# Tuning a minibinder against bacterial endoribonuclease L-PSP

The starting design is a 69-residue minibinder that rests its strands, loops and helix against its target, a bacterial endoribonuclease L-PSP.

Target sequence: MKKYYLTPATLPNWSNYFSQVAVVEKNGIKMIYIAGQVGVDNQKNLVGNGKLRDQVEQTFRNLQTALESVEATIADIIKMNIYVVNYQPEDAEIIGEVLQQYFSMGQLPAMSLIGVQALAEEKFLVEVDAEAVVNGDG

Starting binder: MDEVVIRAVDIELGKDNQGGDAWSVFFDVEDNRVDPPRFSRLESKSNKATAEEALAFALRMLRRQYGLN

Backbone model:
């Protein structure tokens, strides 16, 4: 069994507090654990005007980047948690529209959508973590 | 008949959070596996040395995302 941790250069660097990606390789299987992603670019700035949709879109771009850093894709996700600050029912439509850009029918992961009172910084409106599984090369 | 069609590819050079080069490869994708077709704009970002390497990597990731060869 092999474990390793990384923070890809194309993602925000929080390595003083946590790793962006953790990987376990065993028996030709790579299990990938992605830290919660938020709606910032790789320089930690909110993208667009900071509205929920902008943050959800950037969060999923960051999730994709994290997965690509270990040669995986969104299609490899098996489990995902979505945290929304002060969740309102209309937020589900925004989130669902962005999910449809990334997932095809038949590729939907196990998923939780959860309302929370706050995230690590007041400006963050959404956070998404994920677990993925791929066959290892080699 | 192609179920997933790439309609456009754009490539941009930018910077990562350490000041190094980072390539962004954008795809406009038409997914015909649903009705009506779904249109998406996807980005692959990497620290590859050249645009050619970044495009090759992005295409490999796109093909895996959509289950293409």
């Amino acid at each position: 069994m092999k474990k390793y941790y990384l923070t890809p250069a194309t993602l925000p660097n929080w390595s003083n507090y946590f790793s962006q990606v953790a990987v376990v390789e065993k028996n030709g299987i790579k299990m990938i654990y992605i830290a919660g992603q938020v709606g910032v670019d790789n320089q930690k700035n909110l993208v667009g005007n900071g509205k929920l949709r902008d943050q959800v879109e950037q969060t999923f771009r960051n999730l994709q980047t994290a997965l690509e850093s270990v040669e995986a894709t969104i299609a490899d996700i098996i489990k995902m948690n979505i945290y929304v600050v002060n969740y309102q029912p209309e937020d589900a439509e925004i989130i669902g529209e962005v999910l449809q850009q990334y997932f095809s029918m038949g590729q939907l992961p196990a998923m939780s959508l959860i309302g929370v009172q706050a995230l690590a910084e007041e400006k963050f409106l959404v956070e998404v973590d994920a677990e993925a599984v791929v066959n290892g090369d080699g | 008949m192609d179920e997933v069609v790439i309609r456009a590819v754009d490539i941009e050079l930018g910077k990562d959070n350490q000041g190094g080069d980072a390539w962004s490869v954008f795809f406009d994708v038409e997914d015909n596996r649903v009705d009506p077709p779904r249109f998406s704009r996807l980005e692959s970002k990497s620290n590859k040395a050249t645009a050619e390497e970044a495009l090759a990597f992005a295409l490999r990731m796109l093909r895996r995302q959509y289950g293409l060869n």

The binder's Asp16, Asn17 and Lys45 meet the target loop around Ala9 and Thr10. Binder residues Arg33, Arg38, Ser40 and Leu42 reach the target stretch from Gln100 to Ser104, while the binder's helix lies along target Glu68 to Asp76. All structures and binding outcomes here come from computation, not measurement.

## 1. R38N+R64Q+Q65M

Binder Arg38 contacts target Gln100. On the binder's helix, Arg64 forms a salt bridge with target Asp76, and Gln65 hydrogen-bonds to target Thr73 and nearby backbone. These mutations are predicted to render the binder less potent. No reliable pose emerges; lost polar contacts may be responsible, but no single mutation can be blamed.

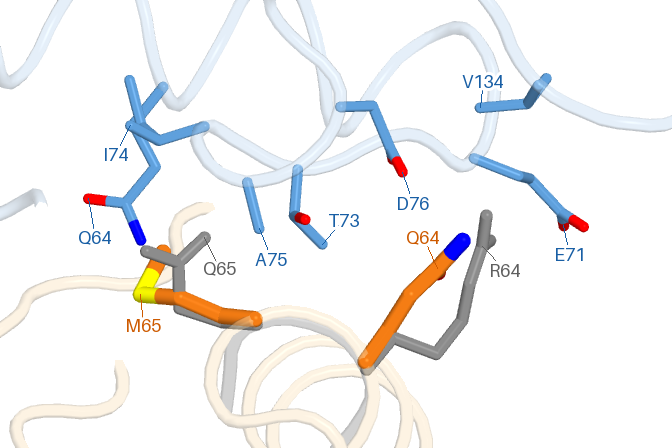
Q65M and R64Q overlaid on the earlier pose near target Thr73 and Asp76, with old side chains gray, new ones orange and target residues blue. Here and below, any dashes link polar atoms that lie close in one sampled model; the text counts only contacts that most of the models share.

## 2. K45A

Lys45, on the binder's third strand, rests against target Thr10. With K45A in place, predicted binding rises sharply, and this becomes the best design so far. Alanine still touches target Thr10 and some contacts elsewhere disappear, so the contacts do not explain the gain.

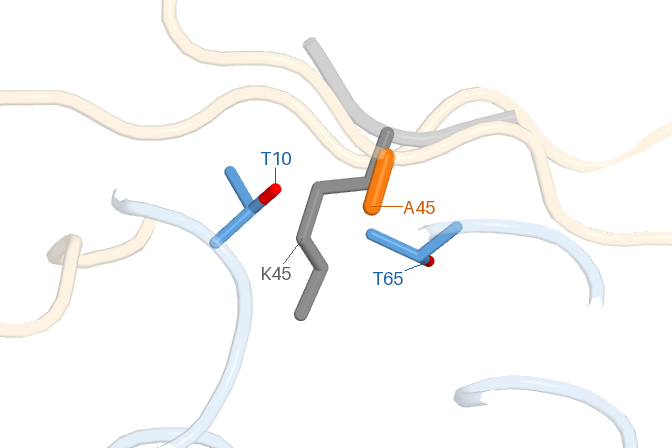
K45A beside target Thr10 and Thr65.

## 3. I11V+S40P+A45K

In the binder, first-strand Ile11 has no steady target contact, loop residue Ser40 hydrogen-bonds to target Gln101's backbone, and Ala45 touches target Thr10. With these mutations applied, predicted binding is enhanced, and all three carry forward.

Pro40 lies against target Gln101, and the restored Lys45 now hydrogen-bonds to target Thr10 and Asn42. Proline may stiffen its loop helpfully, though its contribution is not isolated.

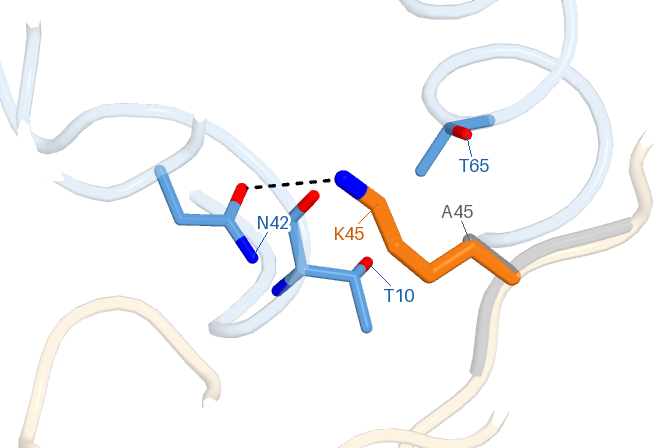
A45K among target Thr10, Asn42 and Thr65.

## 4. N17S+A22M+Q65N

Binder loop residue Asn17 hydrogen-bonds to the backbone of target Pro8, Ala9 and Leu11. The binder's second-strand Ala22 grazes target Thr10, and its Gln65 now only rests on target Thr73. This combination is predicted to yield a far looser binder. Without a dependable pose, the cause is unclear.

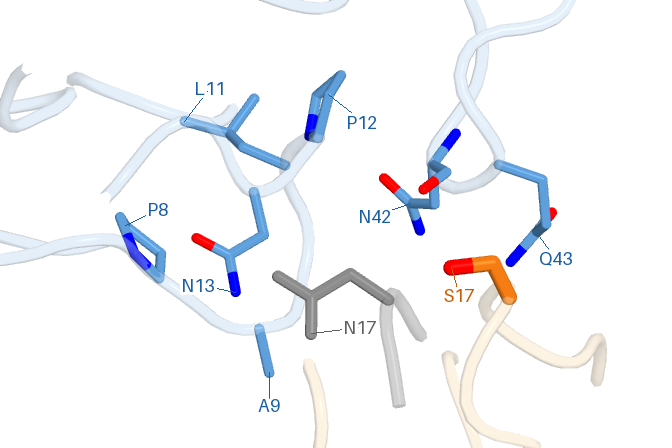
N17S overlaid on the earlier pose near target Pro8, Ala9 and Leu11.

## 5. E3P+N17S+Q65N

Binder Glu3 sits in a loop without steady target contact, while binder Asn17 and Gln65 meet the target's Ala9 loop and Thr73. Swap in these mutations and the binder ends up much weaker in the prediction. It cannot be placed reliably. The mutations shared with variant 4 are suspects, but each variant also carries a third change.

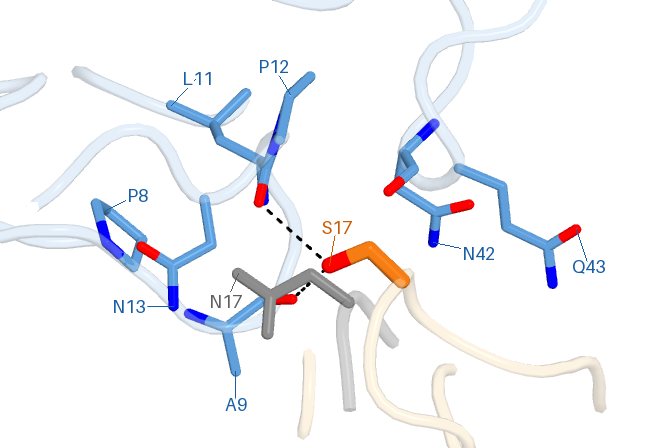
N17S near target Ala9, Leu11 and Asn13.

## 6. N17S

Binder Asn17, which holds the backbone of the target's Ala9 loop, now changes alone. Benchmarked against the best design so far, the variant ranks about equally for predicted binding and is not kept.

Serine retains hydrogen bonds to target Ala9 and Leu11 and touches target Pro12 and Asn42, although binder Lys45 loses its hydrogen bonds. Either small polar residue seems to suit this spot, so N17S alone does not explain the preceding losses.

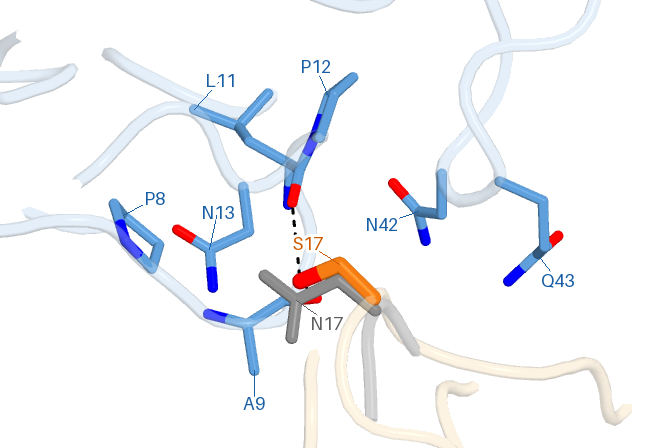
N17S beside target Ala9, Pro12 and Asn42.

## 7. A51E

Ala51, on the binder's helix, makes no lasting target contact. A51E renders the binder neither more nor less potent in the model and is left out. Glutamate also finds no partner, probably because it faces solvent.

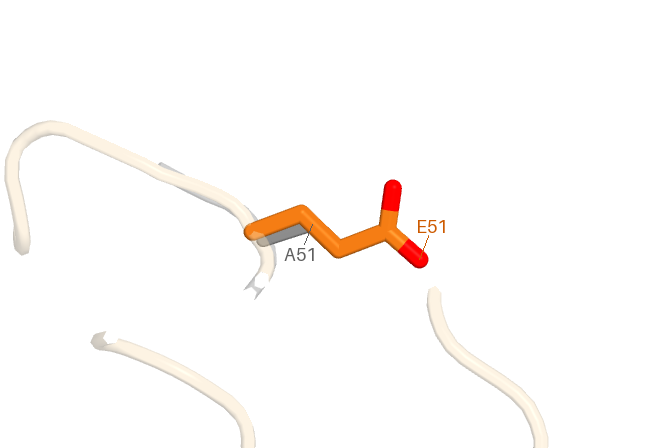
A51E, with no target residue close enough to draw.

## 8. A22M

Binder Ala22 only brushes target Thr10. With A22M in place, computed binding falls. Methionine presses against that threonine, but binder Asn17 loses contact with target Pro8 and Asn13, and binder Arg38 loses a hydrogen bond. The added bulk may displace neighbouring contacts, and may have contributed in variant 4.

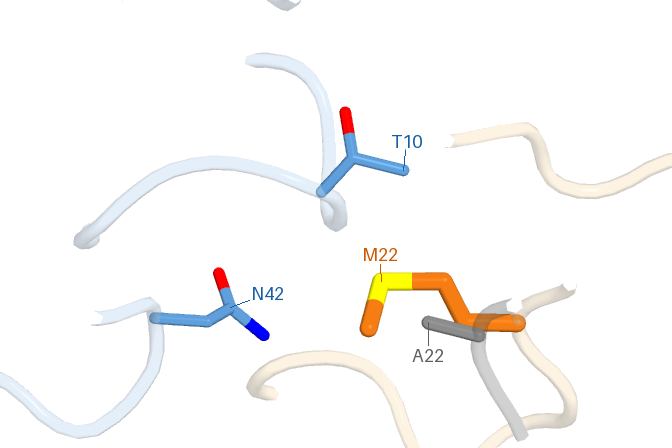
A22M near target Thr10 and Asn42.

## 9. N17S+R41F+Q65N

Binder Asn17 grips the target's Ala9 loop, the binder's third-strand Arg41 has no steady partner, and its Gln65 leans on target Thr73. With these mutations applied, binding is expected to be enhanced, making this the best design so far.

Ser17 sits as in variant 6, and Phe41 only skims target Gln101. Asn65 hydrogen-bonds to target Thr73 and the backbone of target Ile74 and Ala75. The shorter amide may fit better here, yet variants 4 and 5 also contain it, so any benefit seems to depend on the accompanying mutations.

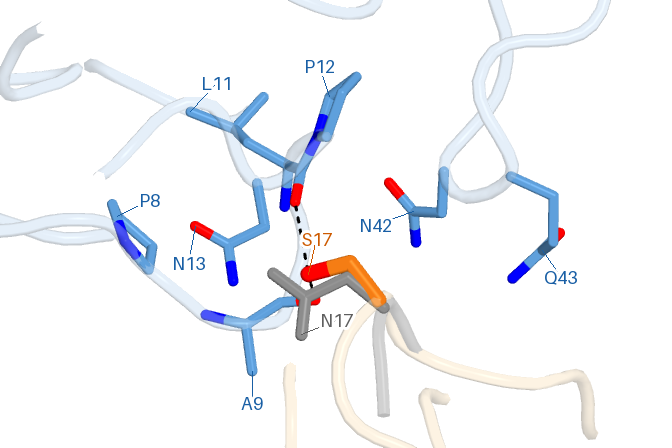
N17S alongside target Leu11, Pro12 and Asn42.

## 10. F57R

Phe57, on the binder's helix, lies against target Glu68. F57R yields a far looser binder in the prediction, with no trustworthy pose. Although arginine could pair with glutamate, the ring probably supplies packing that a flexible, charged side chain cannot replace.

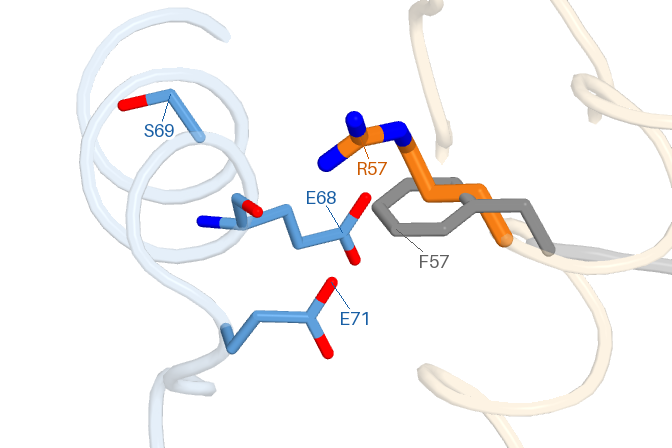
F57R overlaid on the earlier pose near target Glu68, Ser69 and Glu71.

## 11. K15A

Lys15, on the binder's first strand, hydrogen-bonds through its backbone to target Asn42. Swap in K15A and predicted binding ends up much like that of the best design so far, so lysine stays. The bond survives, presumably because it needs no particular side chain.

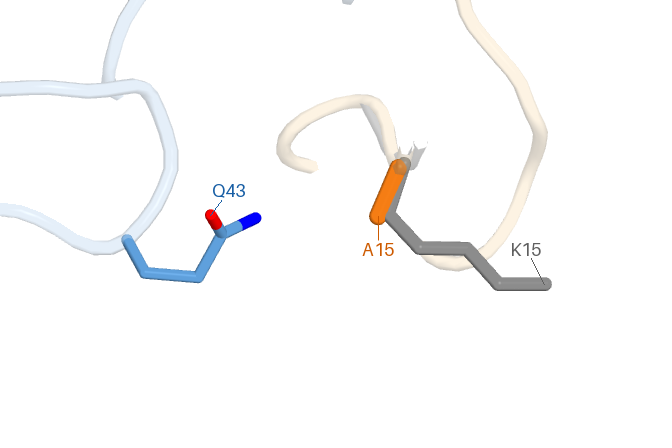
K15A near target Gln43.

## 12. Q18V+R33I+F57G

In the binder's loops, Gln18 touches target Ala9 and Arg33 hydrogen-bonds to target Ser104; binder Phe57 covers target Glu68. Against the best design so far, this variant ranks far lower for predicted binding. Its placement is uncertain. Losing the ring is a plausible cause given variant 10, though the other mutations may contribute.

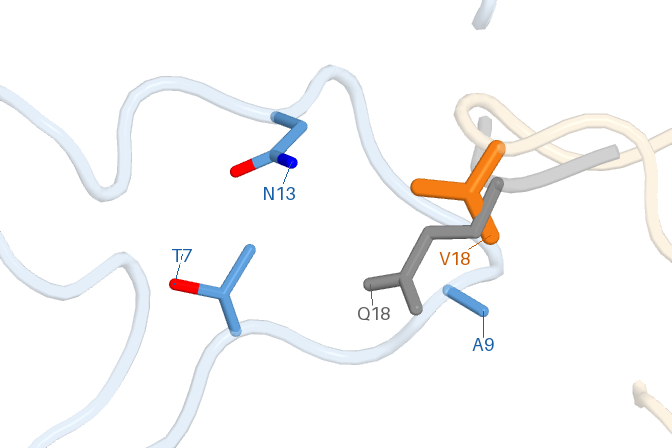
Q18V overlaid on the earlier pose near target Thr7, Ala9 and Asn13.

## 13. S17R+R38A+E43R

Binder Ser17 holds the target's Ala9 loop, and binder Arg38 bonds to the backbone of target Gln100 and Phe103. The binder's third-strand Glu43 forms a salt bridge with target Arg61. These mutations are predicted to render the binder far less potent. No clear pose results, so crowding at 17, lost bonds at 38 and charge repulsion at 43 remain possibilities.

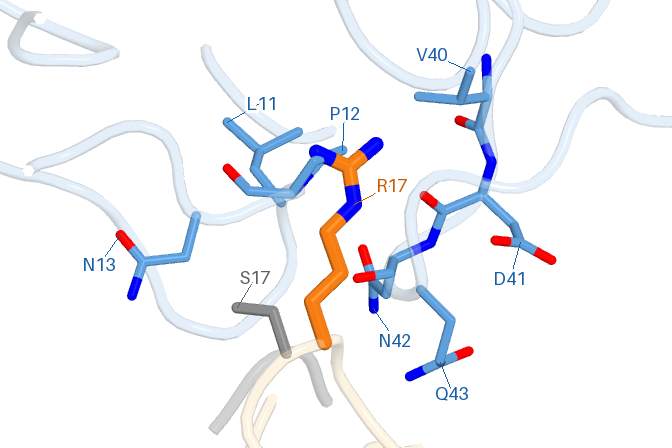
S17R overlaid on the earlier pose near target Leu11, Pro12 and Asn42.

## 14. S17N+F41E+N65Q

Binder Ser17 meets the target's Ala9 loop, binder Phe41 grazes target Gln101, and binder Asn65 bonds to target Thr73 through Ala75. With these mutations in place, modelled binding falls.

Asn17 regains its earlier contacts and Glu41 hardly reaches the target, while Gln65 touches target Thr73 without hydrogen bonding. Since position 17 tolerated both residues earlier, the changes at 41 and 65 are likelier causes.

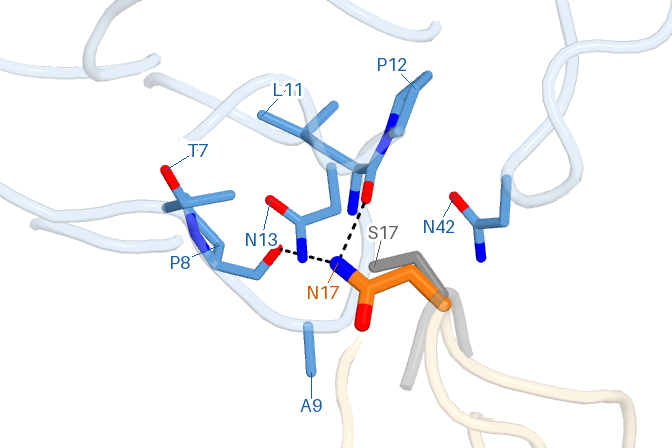
S17N near target Pro8, Ala9 and Asn13.

## 15. S17G+K45V+N65H

Binder Ser17 and Asn65 both hydrogen-bond to target backbone, and binder Lys45 rests on target Thr10. With these mutations applied, predicted binding is greatly reduced. The model offers no settled pose, leaving the three effects entangled.

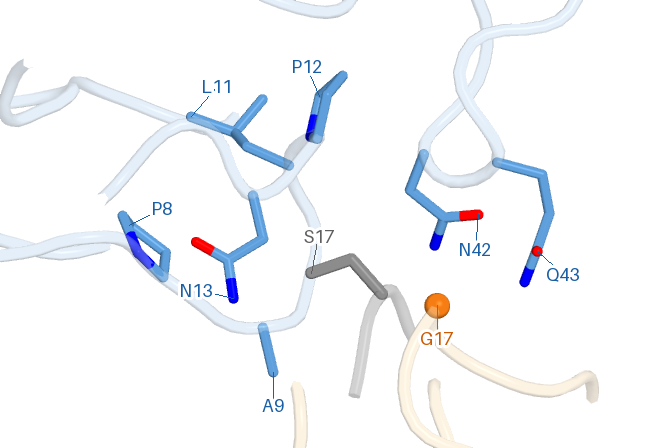
S17G near target Ala9, Leu11 and Pro12.

## 16. K45V

Binder Lys45, lying against target Thr10, now changes alone. K45V is predicted to yield a much looser binder. Valine still touches that threonine, while binder Ser17 loses contact with target Pro12, a small change for so large a drop. Valine branches close to the backbone and may fit poorly where alanine and lysine are accommodated.

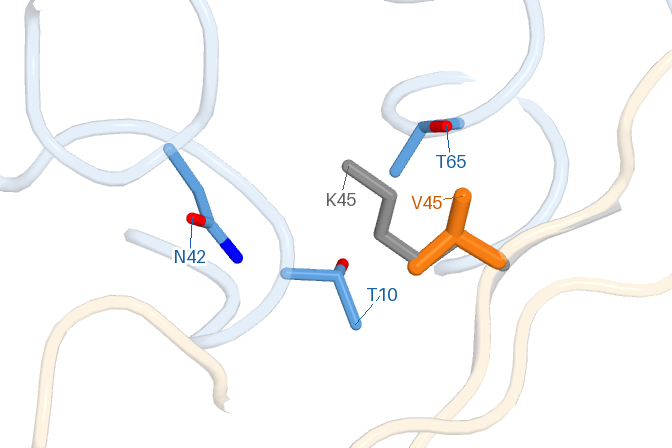
K45V among target Thr10, Asn42 and Thr65.

## 17. E43Q

Binder Glu43 pairs its charge with target Arg61 and bonds through its backbone to target Gln64. Swap in E43Q and the binder is expected to end up weaker. Glutamine keeps the packing and backbone bond but loses the salt bridge. Because the side chains are similar in size, charge is the likely reason.

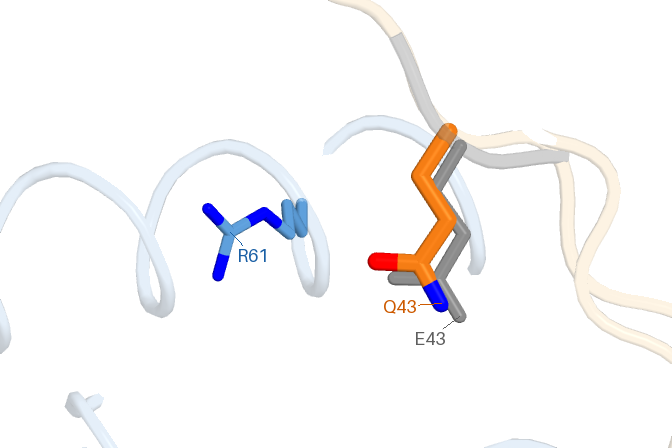
E43Q beside target Arg61.

## 18. F39L+K45V+N47D

In the binder's loops, Phe39 has no steady target contact and Asn47 brushes target Ala9 and Thr10; binder Lys45 also meets that threonine. Compared with the best design so far, this variant ranks far lower for predicted binding. It has no reliable pose, and K45V alone could account for the drop.

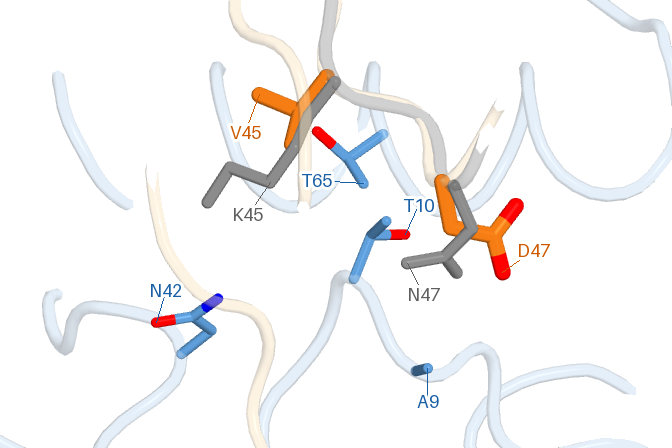
K45V and N47D near target Ala9, Thr10 and Asn42.

## What this target wants from a binder

The best design overall is variant 9, predicted to bind far better than the start, with a confidently modelled interface. It carries I11V+N17S+S40P+R41F+Q65N.

Final binder: MDEVVIRAVDVELGKDSQGGDAWSVFFDVEDNRVDPPRFPFLESKSNKATAEEALAFALRMLRRNYGLN

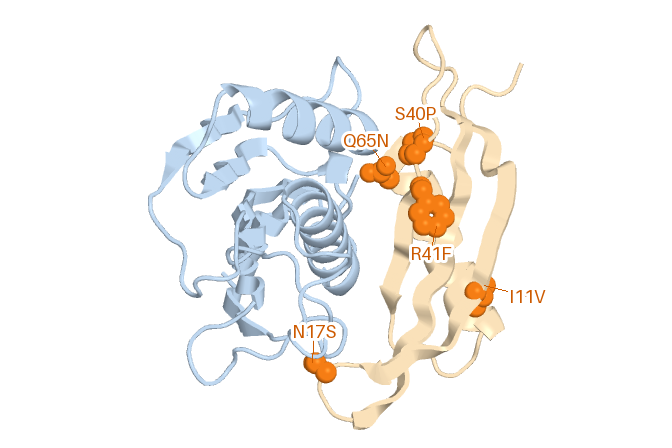
The final complex, with the target pale blue, the binder pale orange and side chains that differ from the start as orange spheres.

Single mutations give the clearest guidance. The predictions favor a negative charge at binder position 43 facing target Arg61, phenylalanine at 57 against target Glu68, and alanine or lysine at 45 beside target Thr10. At binder position 17, either serine or asparagine serves to hold the target loop's backbone.

Less directly, they favor a short amide at binder position 65 near target Thr73, together with Pro40 and Phe41, all tested only in combinations. Binder arginines also support the modelled interface: 33 and 38 reach target Ser104 and nearby backbone, while 60 and 64 pair with target Glu71.

The predictions argue against methionine at binder position 22, valine at 45, removing the charge at 43 and replacing the ring at 57 with arginine. Positions 15 and 51 appear more forgiving.